Student: What are we starting with, and how does it sit?

Tutor: A nanobody against an ABM domain-containing protein from Cryptococcaceae. The structures and binding effects we discuss are all predictions, with no experimental measurement behind them.

Student: Here are the sequences, each numbered straight through rather than by an antibody scheme.

Target: MSFVKYVAFIAKEGKRQELLDLILQIRDEVLANEPGTKLFHVVVDPENGEIITWQHYENDQALEDRHNGKTHGLWLEKKGELVGSFVSRKLPFA

Starting nanobody: QVQLQESGGGLVQAGGSLRLSCAASGNPRHFRLMGWYRQAPGKEREFVAAINIGLDTYYADSVKGRFTISRDNAKNTVYLQMNSLKPEDTAVYYCASIASGYWGQGTQVTVSS

A model of the two together, with the target as the first chain:
């Protein structure tokens, strides 16, 4: 059953643009190479600079494939120096 | 249904080397992206290194150039060669099946000055 991963990030001080650039690079690579990820939207809240993603996965296998892919390795490599805090939720469609 | 068993930890002087091993058993679908994390006392667990089935490697900046992750897919074993060790590398090191969320019990690495 398909679902959304909602993830909202606050970057470490001075790292917001670098974090945004990384997330956009990951989005582009995922959408090009991982058909189980149907949509990957990235927005920035202008009030607080929060980076919000909406990732639509066709099933649990698609999310597992996402987490086994090379883009996730790249994320792991950079996350610690860029992300200050985040909230992640897995949400069903109505 | 997955077991991860770390070994090779110990006490070493600064500048020394250790090699950690992680033997994996269970359903091989869980052994695609494998890695190492570490947790020092009073700190959160942090990423160290990862390797995928195709042998692409990824490292935290704090260990690049000093640590090397490798794997032997025939033995379902992942290795972490740690060189030029520093006291700040002191931690419990955990092997992980990253996407599936399985963890080993951890192996202590202590680097004395």
């Amino acid at each position: 059953m398909s679902f959304v991963k909602y993830v909202a990030f606050i970057a470490k001080e001075g790292k917001r643009q670098e974090l945004l650039d990384l997330i956009l690079q990951i989005r582009d690579e995922v959408l090009a190479n991982e058909p189980g990820t149907k949509l990957f939207h990235v927005v920035v809240d202008p009030e607080n600079g929060e980076i919000i993603t909406w990732q639509h996965y066709e099933n649990d296998q698609a999310l597992e494939d996402r987490h086994n892919g090379k883009t996730h390795g790249l994320w792991l490599e950079k996350k610690g120096e860029l992300v200050g805090s985040f909230v992640s939720r897995k949400l069903p469609f109505a | 249904q997955v077991q991860l068993q770390e070994s090779g930890g110990g006490l070493v002087q600064a500048g020394g080397s250790l090699r950690l091993s992680c033997a994996a058993s269970g359903n091989p679908r869980h052994f695609r992206l494998m890695g190492w994390y570490r947790q020092a006392p009073g700190k959160e667990r942090e990423f160290v290194a990862a390797i995928n089935i195709g042998l692409d490697t990824y490292y935290a900046d704090s260990v690049k150039g000093r640590f090397t992750i490798s794997r032997d897919n025939a033995k379902n074993t992942v290795y972490l060669q740690m060189n030029s060790l520093k006291p700040e590398d002191t931690a419990v090191y955990y092997c992980a099946s990253i996407a599936s969320g399985y963890w080993g019990q951890g192996t202590q690495v202590t680097v004395s000055s």

Which parts meet?

Tutor: The binder lies against a mostly helical stretch of the target. In CDR1, R29 and R32 form salt bridges with target E64 and D65, while R32 also rests on target N68 and the L33 backbone hydrogen-bonds to it. In CDR2, Y58 lies over target G73, L74 and E77, and the Y59 backbone bonds to E77. CDR3 puts I98 against target L76 and A99 against target H67 and N68.

The framework joins in: F47 touches target L76 and E77, and K64 pairs with E77. Binder K64 and D61 also sit near like charges, target K78 and E81 respectively. Each mutant is compared with the template, the best design up to that point.

Student: What does L33R+G54D do to the binder?

Tutor: Predicted binding is about unchanged, so the template stays. R33 replaces leucine's backbone bond to target N68 with packing there and bonds to the backbone of target H67 and G69. Position 54 has no steady contact either way. Losing the R32 salt bridge and Y58's contact with target L74 may offset the gains.

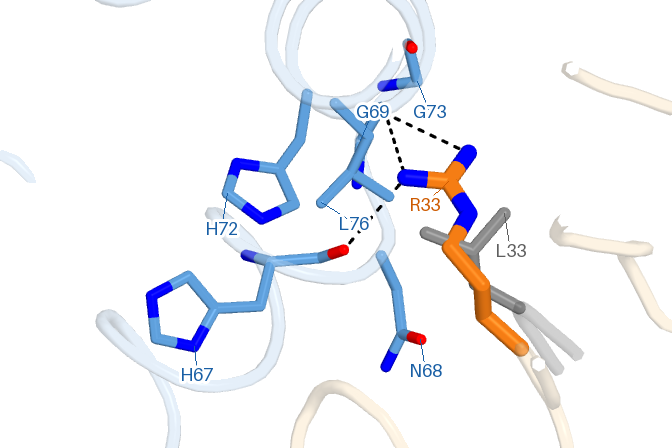
L33R beside target H67, N68 and G69, with the old side chain gray, the new one orange and target residues blue. In every panel, a dashed line is a polar contact in that particular model; the text counts only contacts that most of the models share.

Student: And Y58N, in CDR2?

Tutor: The modelled interaction gets far weaker, with no reliable pose. Tyrosine covers target G73, L74 and E77. Glycine leaves a helix surface exposed for a flat ring to lie on, and small, polar asparagine probably cannot fill that role.

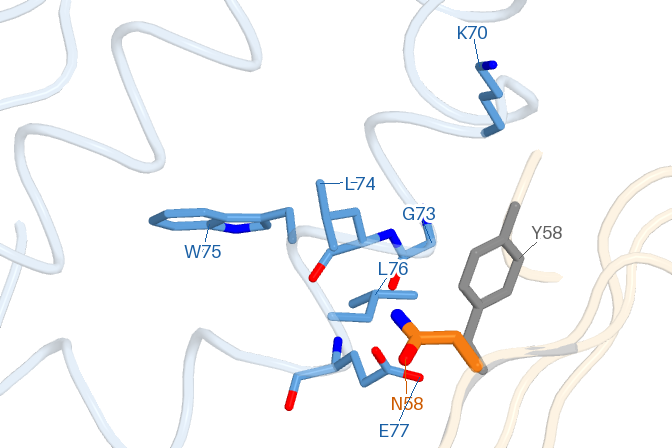
Y58N laid onto the template's pose, near target G73, L74 and E77.

Student: How about L33N+A99G?

Tutor: This mutant comes out ahead in the prediction and becomes the template. N33 keeps the backbone bond to target N68, packs against it and adds a bond to the target H67 backbone. G99 only grazes the H67 and N68 that alanine rested on. Binder S100 gains a bond to target E64, while R32 loses its salt bridge. Neither edit can be credited alone.

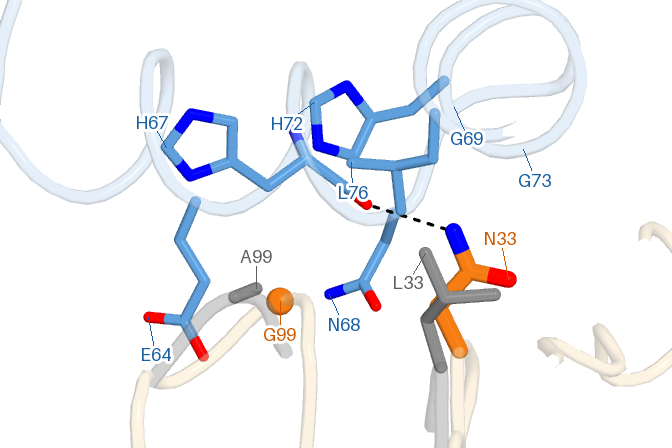
L33N+A99G with target E64, H67 and N68.

Student: What happens with Y58A+G99K?

Tutor: The pair is predicted to impair binding severely, and the binder cannot be placed with confidence. Alanine removes the ring over target G73, L74 and E77, while lysine adds a long chain where glycine just brushes target H67 and N68. Either could be responsible.

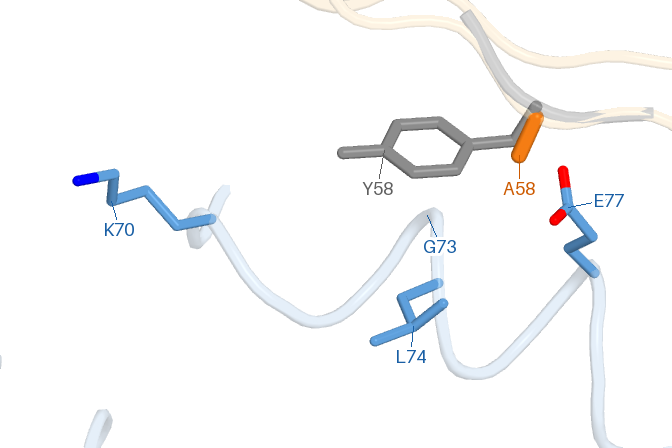
Y58A laid onto the template's pose, by target G73, L74 and E77.

Student: Then R32H+G99L?

Tutor: It falls far behind in the prediction, without a dependable pose. Histidine shortens the side chain resting on target N68, and leucine adds bulk beside target H67. Crowding at 99 is plausible, but the edits are not separated.

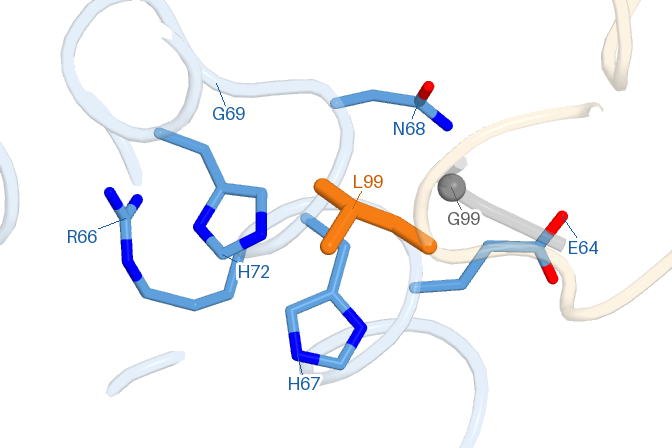
G99L laid onto the template's pose, near target E64, H67 and N68.

Student: What about R29M+Y59K?

Tutor: The modelled interaction becomes much weaker, and no pose is trustworthy. Methionine cannot reproduce R29's salt bridge to target E64 or its hydrogen bond to target Q61. Y59 bonds through its backbone, which lysine could in principle do too. That makes R29M a suspect, though only by inference.

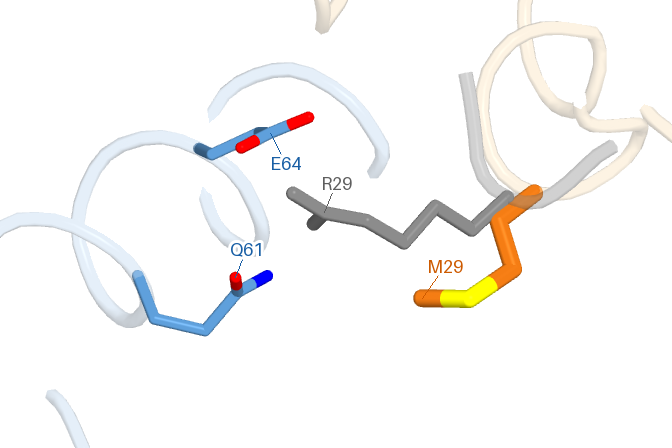
R29M next to target Q61 and E64.

Student: Suppose only Y59F is made?

Tutor: The prediction stays about level, and the edit is not kept. F59 makes the same backbone bond to target E77, so the tyrosine hydroxyl appears dispensable.

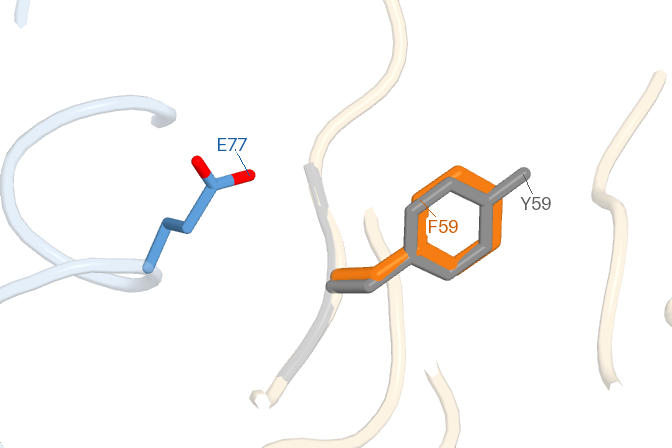
Y59F alongside target E77.

Student: What does N33M give in CDR1?

Tutor: It is predicted to improve binding, and M33 enters the template. The bond to the target H67 backbone goes, but the packing and backbone bond at target N68 remain. Binder R32 regains its salt bridge to target D65, D56 forms one with target K70, and D61 touches target E81. Y58 loses target L74, and binder K64 packs less on E77. Flexible methionine may let the whole interface settle more favorably.

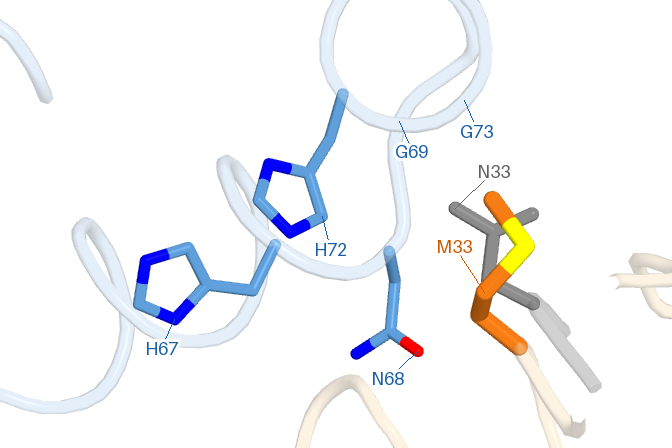
N33M among target H67, N68 and G69.

Student: And N52G in CDR2?

Tutor: The modelled interaction gets far weaker, leaving no convincing pose. N52 has only a glancing contact with target K70, so contacts do not explain this. Perhaps glycine loosens a loop that asparagine holds in shape.

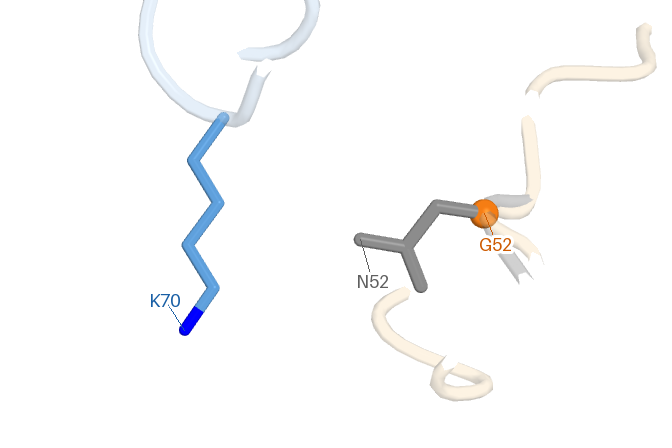
N52G laid onto the template's pose, near target K70.

Student: How does R32G fare?

Tutor: About even with the template in the prediction, so R32 stays. Glycine gives up the salt bridge to target D65 and nearly all contact with target N68. Binder H30 gains a hydrogen bond to target E64, which may compensate.

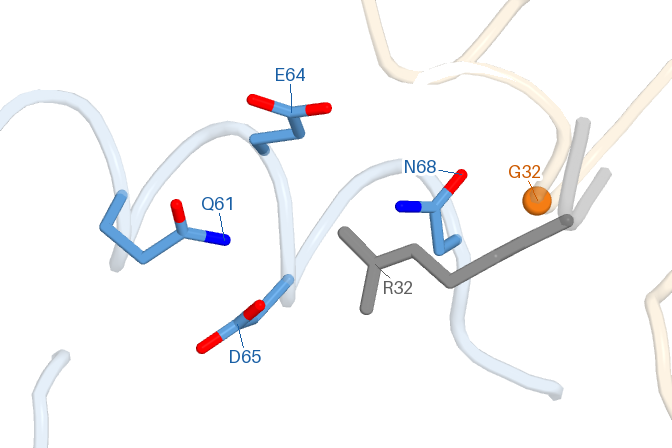
R32G facing target E64, D65 and N68.

Student: And R32K?

Tutor: Predicted binding hardly moves, and the template stands. Lysine rests on target N68 but misses D65 despite its positive charge. Both single edits suggest that this salt bridge is optional.

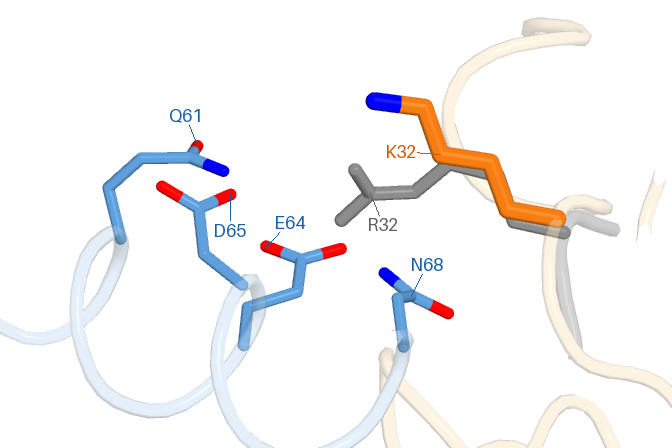
R32K with target D65 and N68.

Student: What comes of M33G?

Tutor: It comes out far behind in the prediction. The backbone bond to target N68 survives, but the packing there disappears. Binder N52 gains a bond to the N68 backbone, while S100 and D61 lose their contacts with target E64 and E81. Position 33 seems to need a side chain to support the fit.

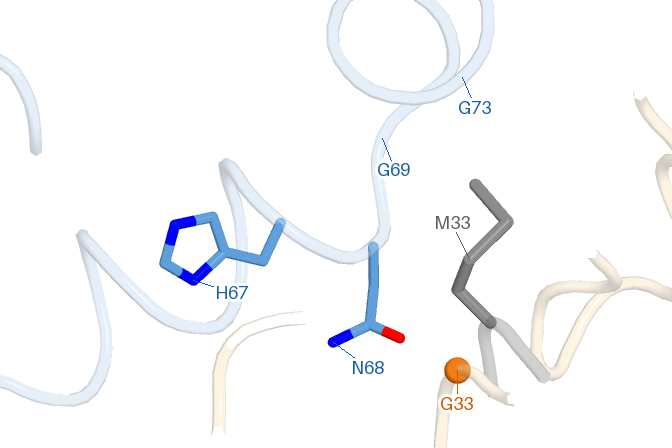
M33G beside target H67, N68 and G69.

Student: And M33R?

Tutor: That is predicted to impair binding greatly, with no reliable pose to replace methionine's fit against target N68. Arginine is tolerated in the earlier L33R+G54D mutant, so it is not simply excluded here. The surrounding sequence and the residue being replaced probably both matter.

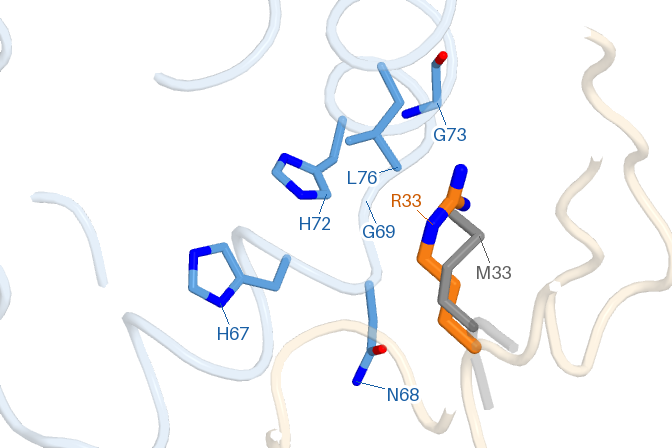
M33R near target H67, N68 and H72.

Student: What does Y58M do?

Tutor: The modelled interaction gets much weaker, and the pose becomes uncertain. Methionine is hydrophobic but lacks the rigid, flat face that tyrosine lays over target G73 and E77. Together with Y58N, this suggests that ring shape matters.

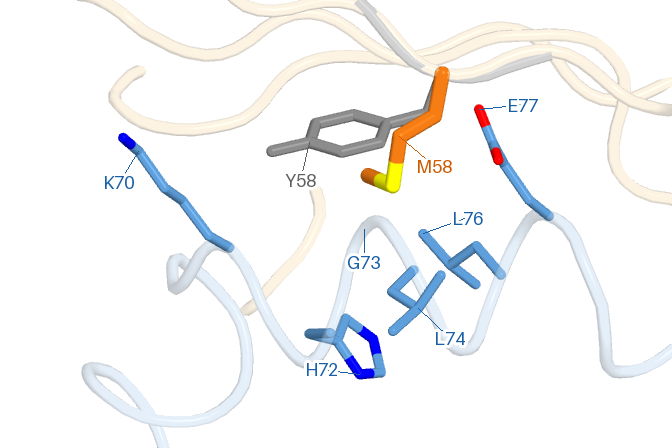
Y58M laid onto the template's pose, by target K70, G73 and E77.

Student: How about Y58F+S100F?

Tutor: The modelled interaction gets stronger, and both edits join the template. F58 keeps target G73 and E77 and also packs against K70, whose long hydrocarbon stem can suit a ring. In CDR3, F100 trades serine's hydrogen bond to target E64 for packing. Binder N52 now rests on target N68 and bonds to its backbone, and the I53 backbone bonds to N68 too, although binder D61 loses its packing on target E81. The gain belongs to the pair.

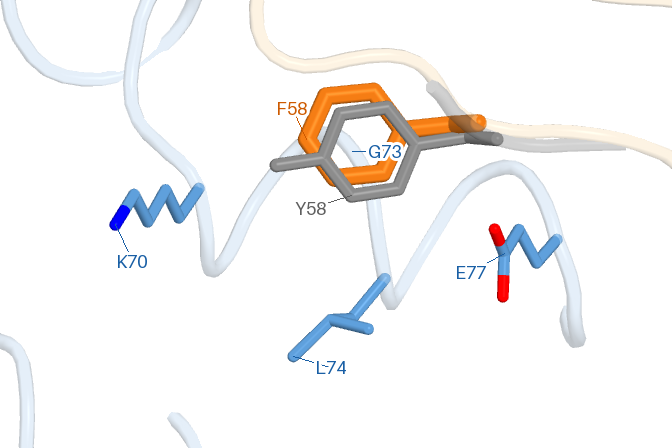
Y58F against target K70, G73 and E77.

Student: What about N52D+Y59L?

Tutor: This mutant lands far behind in the prediction and has no credible pose. Aspartate lacks the amide donor with which N52 probably bonds to the target N68 backbone. Leucine also removes the ring at 59, whose backbone bonds to target E77, so the cause remains open.

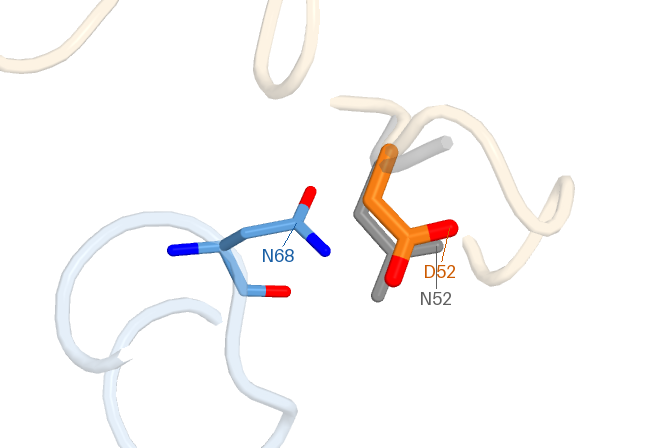
N52D laid onto the template's pose, beside target N68.

Student: And M33L+F58Y?

Tutor: Restoring these two starting residues is predicted to impair binding sharply, with no dependable pose. They replace methionine against target H67 and N68, and phenylalanine against target K70, G73 and E77. Both fit in the starting design, so contacts give no clear explanation. They may suit it less once 99 and 100 have changed.

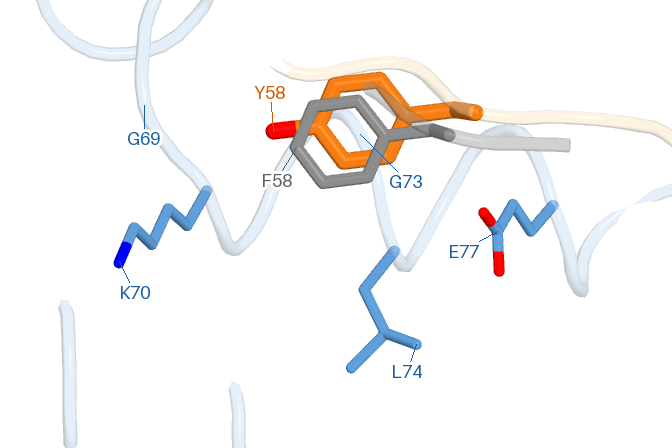
F58Y near target K70, G73 and E77.

Student: What happens with R32S+Y59R?

Tutor: The modelled interaction gets weaker. S32 still touches target N68 but loses the D65 salt bridge, and R59 keeps the backbone bond to target E77. Binder M33 also loses its backbone bond to N68, and binder K64 its salt bridge to E77. Since position 32 tolerates other changes, R59 may be the problem, perhaps by disturbing nearby K64.

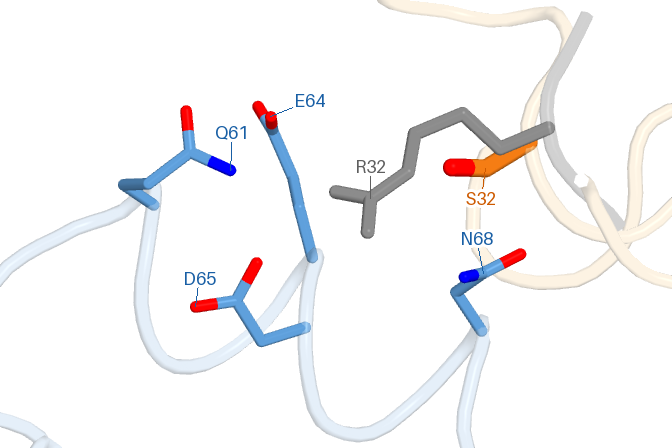
R32S facing target D65 and N68.

Student: And D56N+G99S?

Tutor: It comes out far behind in the prediction, and the pose shifts. Neutral N56 loses aspartate's salt bridge and packing with target K70, while S99 presses on target H67, which glycine only skims. Binder N52 and I53 lose their bonds to target N68. The missing charge, the added bulk or both could move the binder.

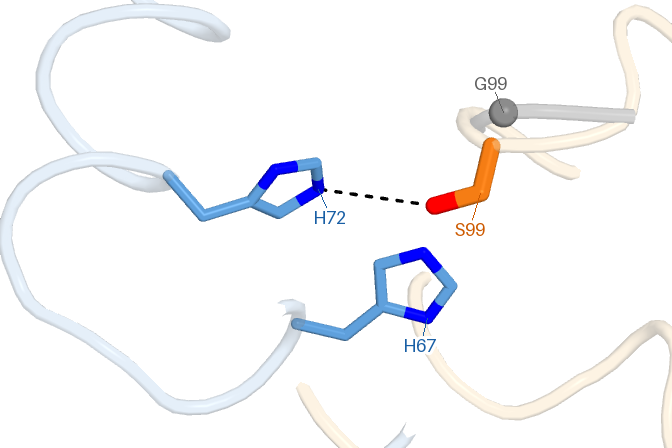
G99S near target H67 and H72, with the old binder laid onto the new pose.

Student: Which design is best overall?

Tutor: The one carrying L33M+Y58F+A99G+S100F. It comes out far ahead of the start in the prediction, with a confidently modelled interface.

Final nanobody: QVQLQESGGGLVQAGGSLRLSCAASGNPRHFRMMGWYRQAPGKEREFVAAINIGLDTFYADSVKGRFTISRDNAKNTVYLQMNSLKPEDTAVYYCASIGFGYWGQGTQVTVSS

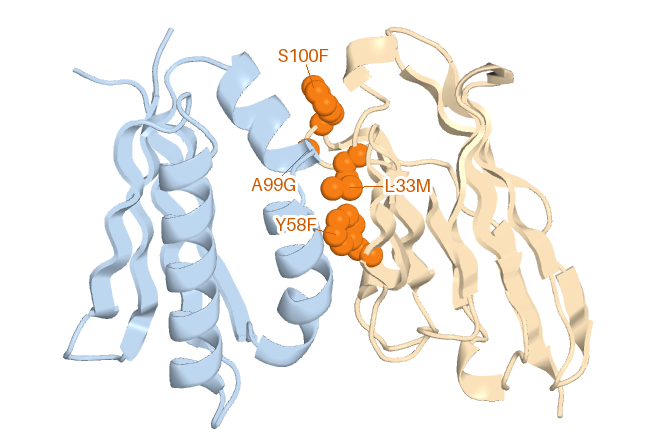
The final complex, target pale blue and binder pale orange, with side chains that differ from the start as orange spheres.

Student: So what does this target want from a binder?

Tutor: The predictions favor close packing and hydrogen bonds around target N68, supplied by binder M33, N52 and the I53 backbone. They also favor an aromatic ring at binder 58 over target G73 and E77, with phenylalanine reaching K70 as well. Binder F47 and I98 cover target L76, and F100 rests on target E64.

Complementary charges surround this core: binder R29 with target E64, D56 with target K70, K64 with target E77, and D61 with target K78. None of these is tested alone. Binder 32 is more forgiving, accepting glycine or lysine, and 59 accepts either tyrosine or phenylalanine.

The predictions argue against nonaromatic residues at 58, glycine at 33 or 52, and replacing M33 with arginine. Keeping 99 small and 59 aromatic also looks prudent, although that evidence comes from paired edits.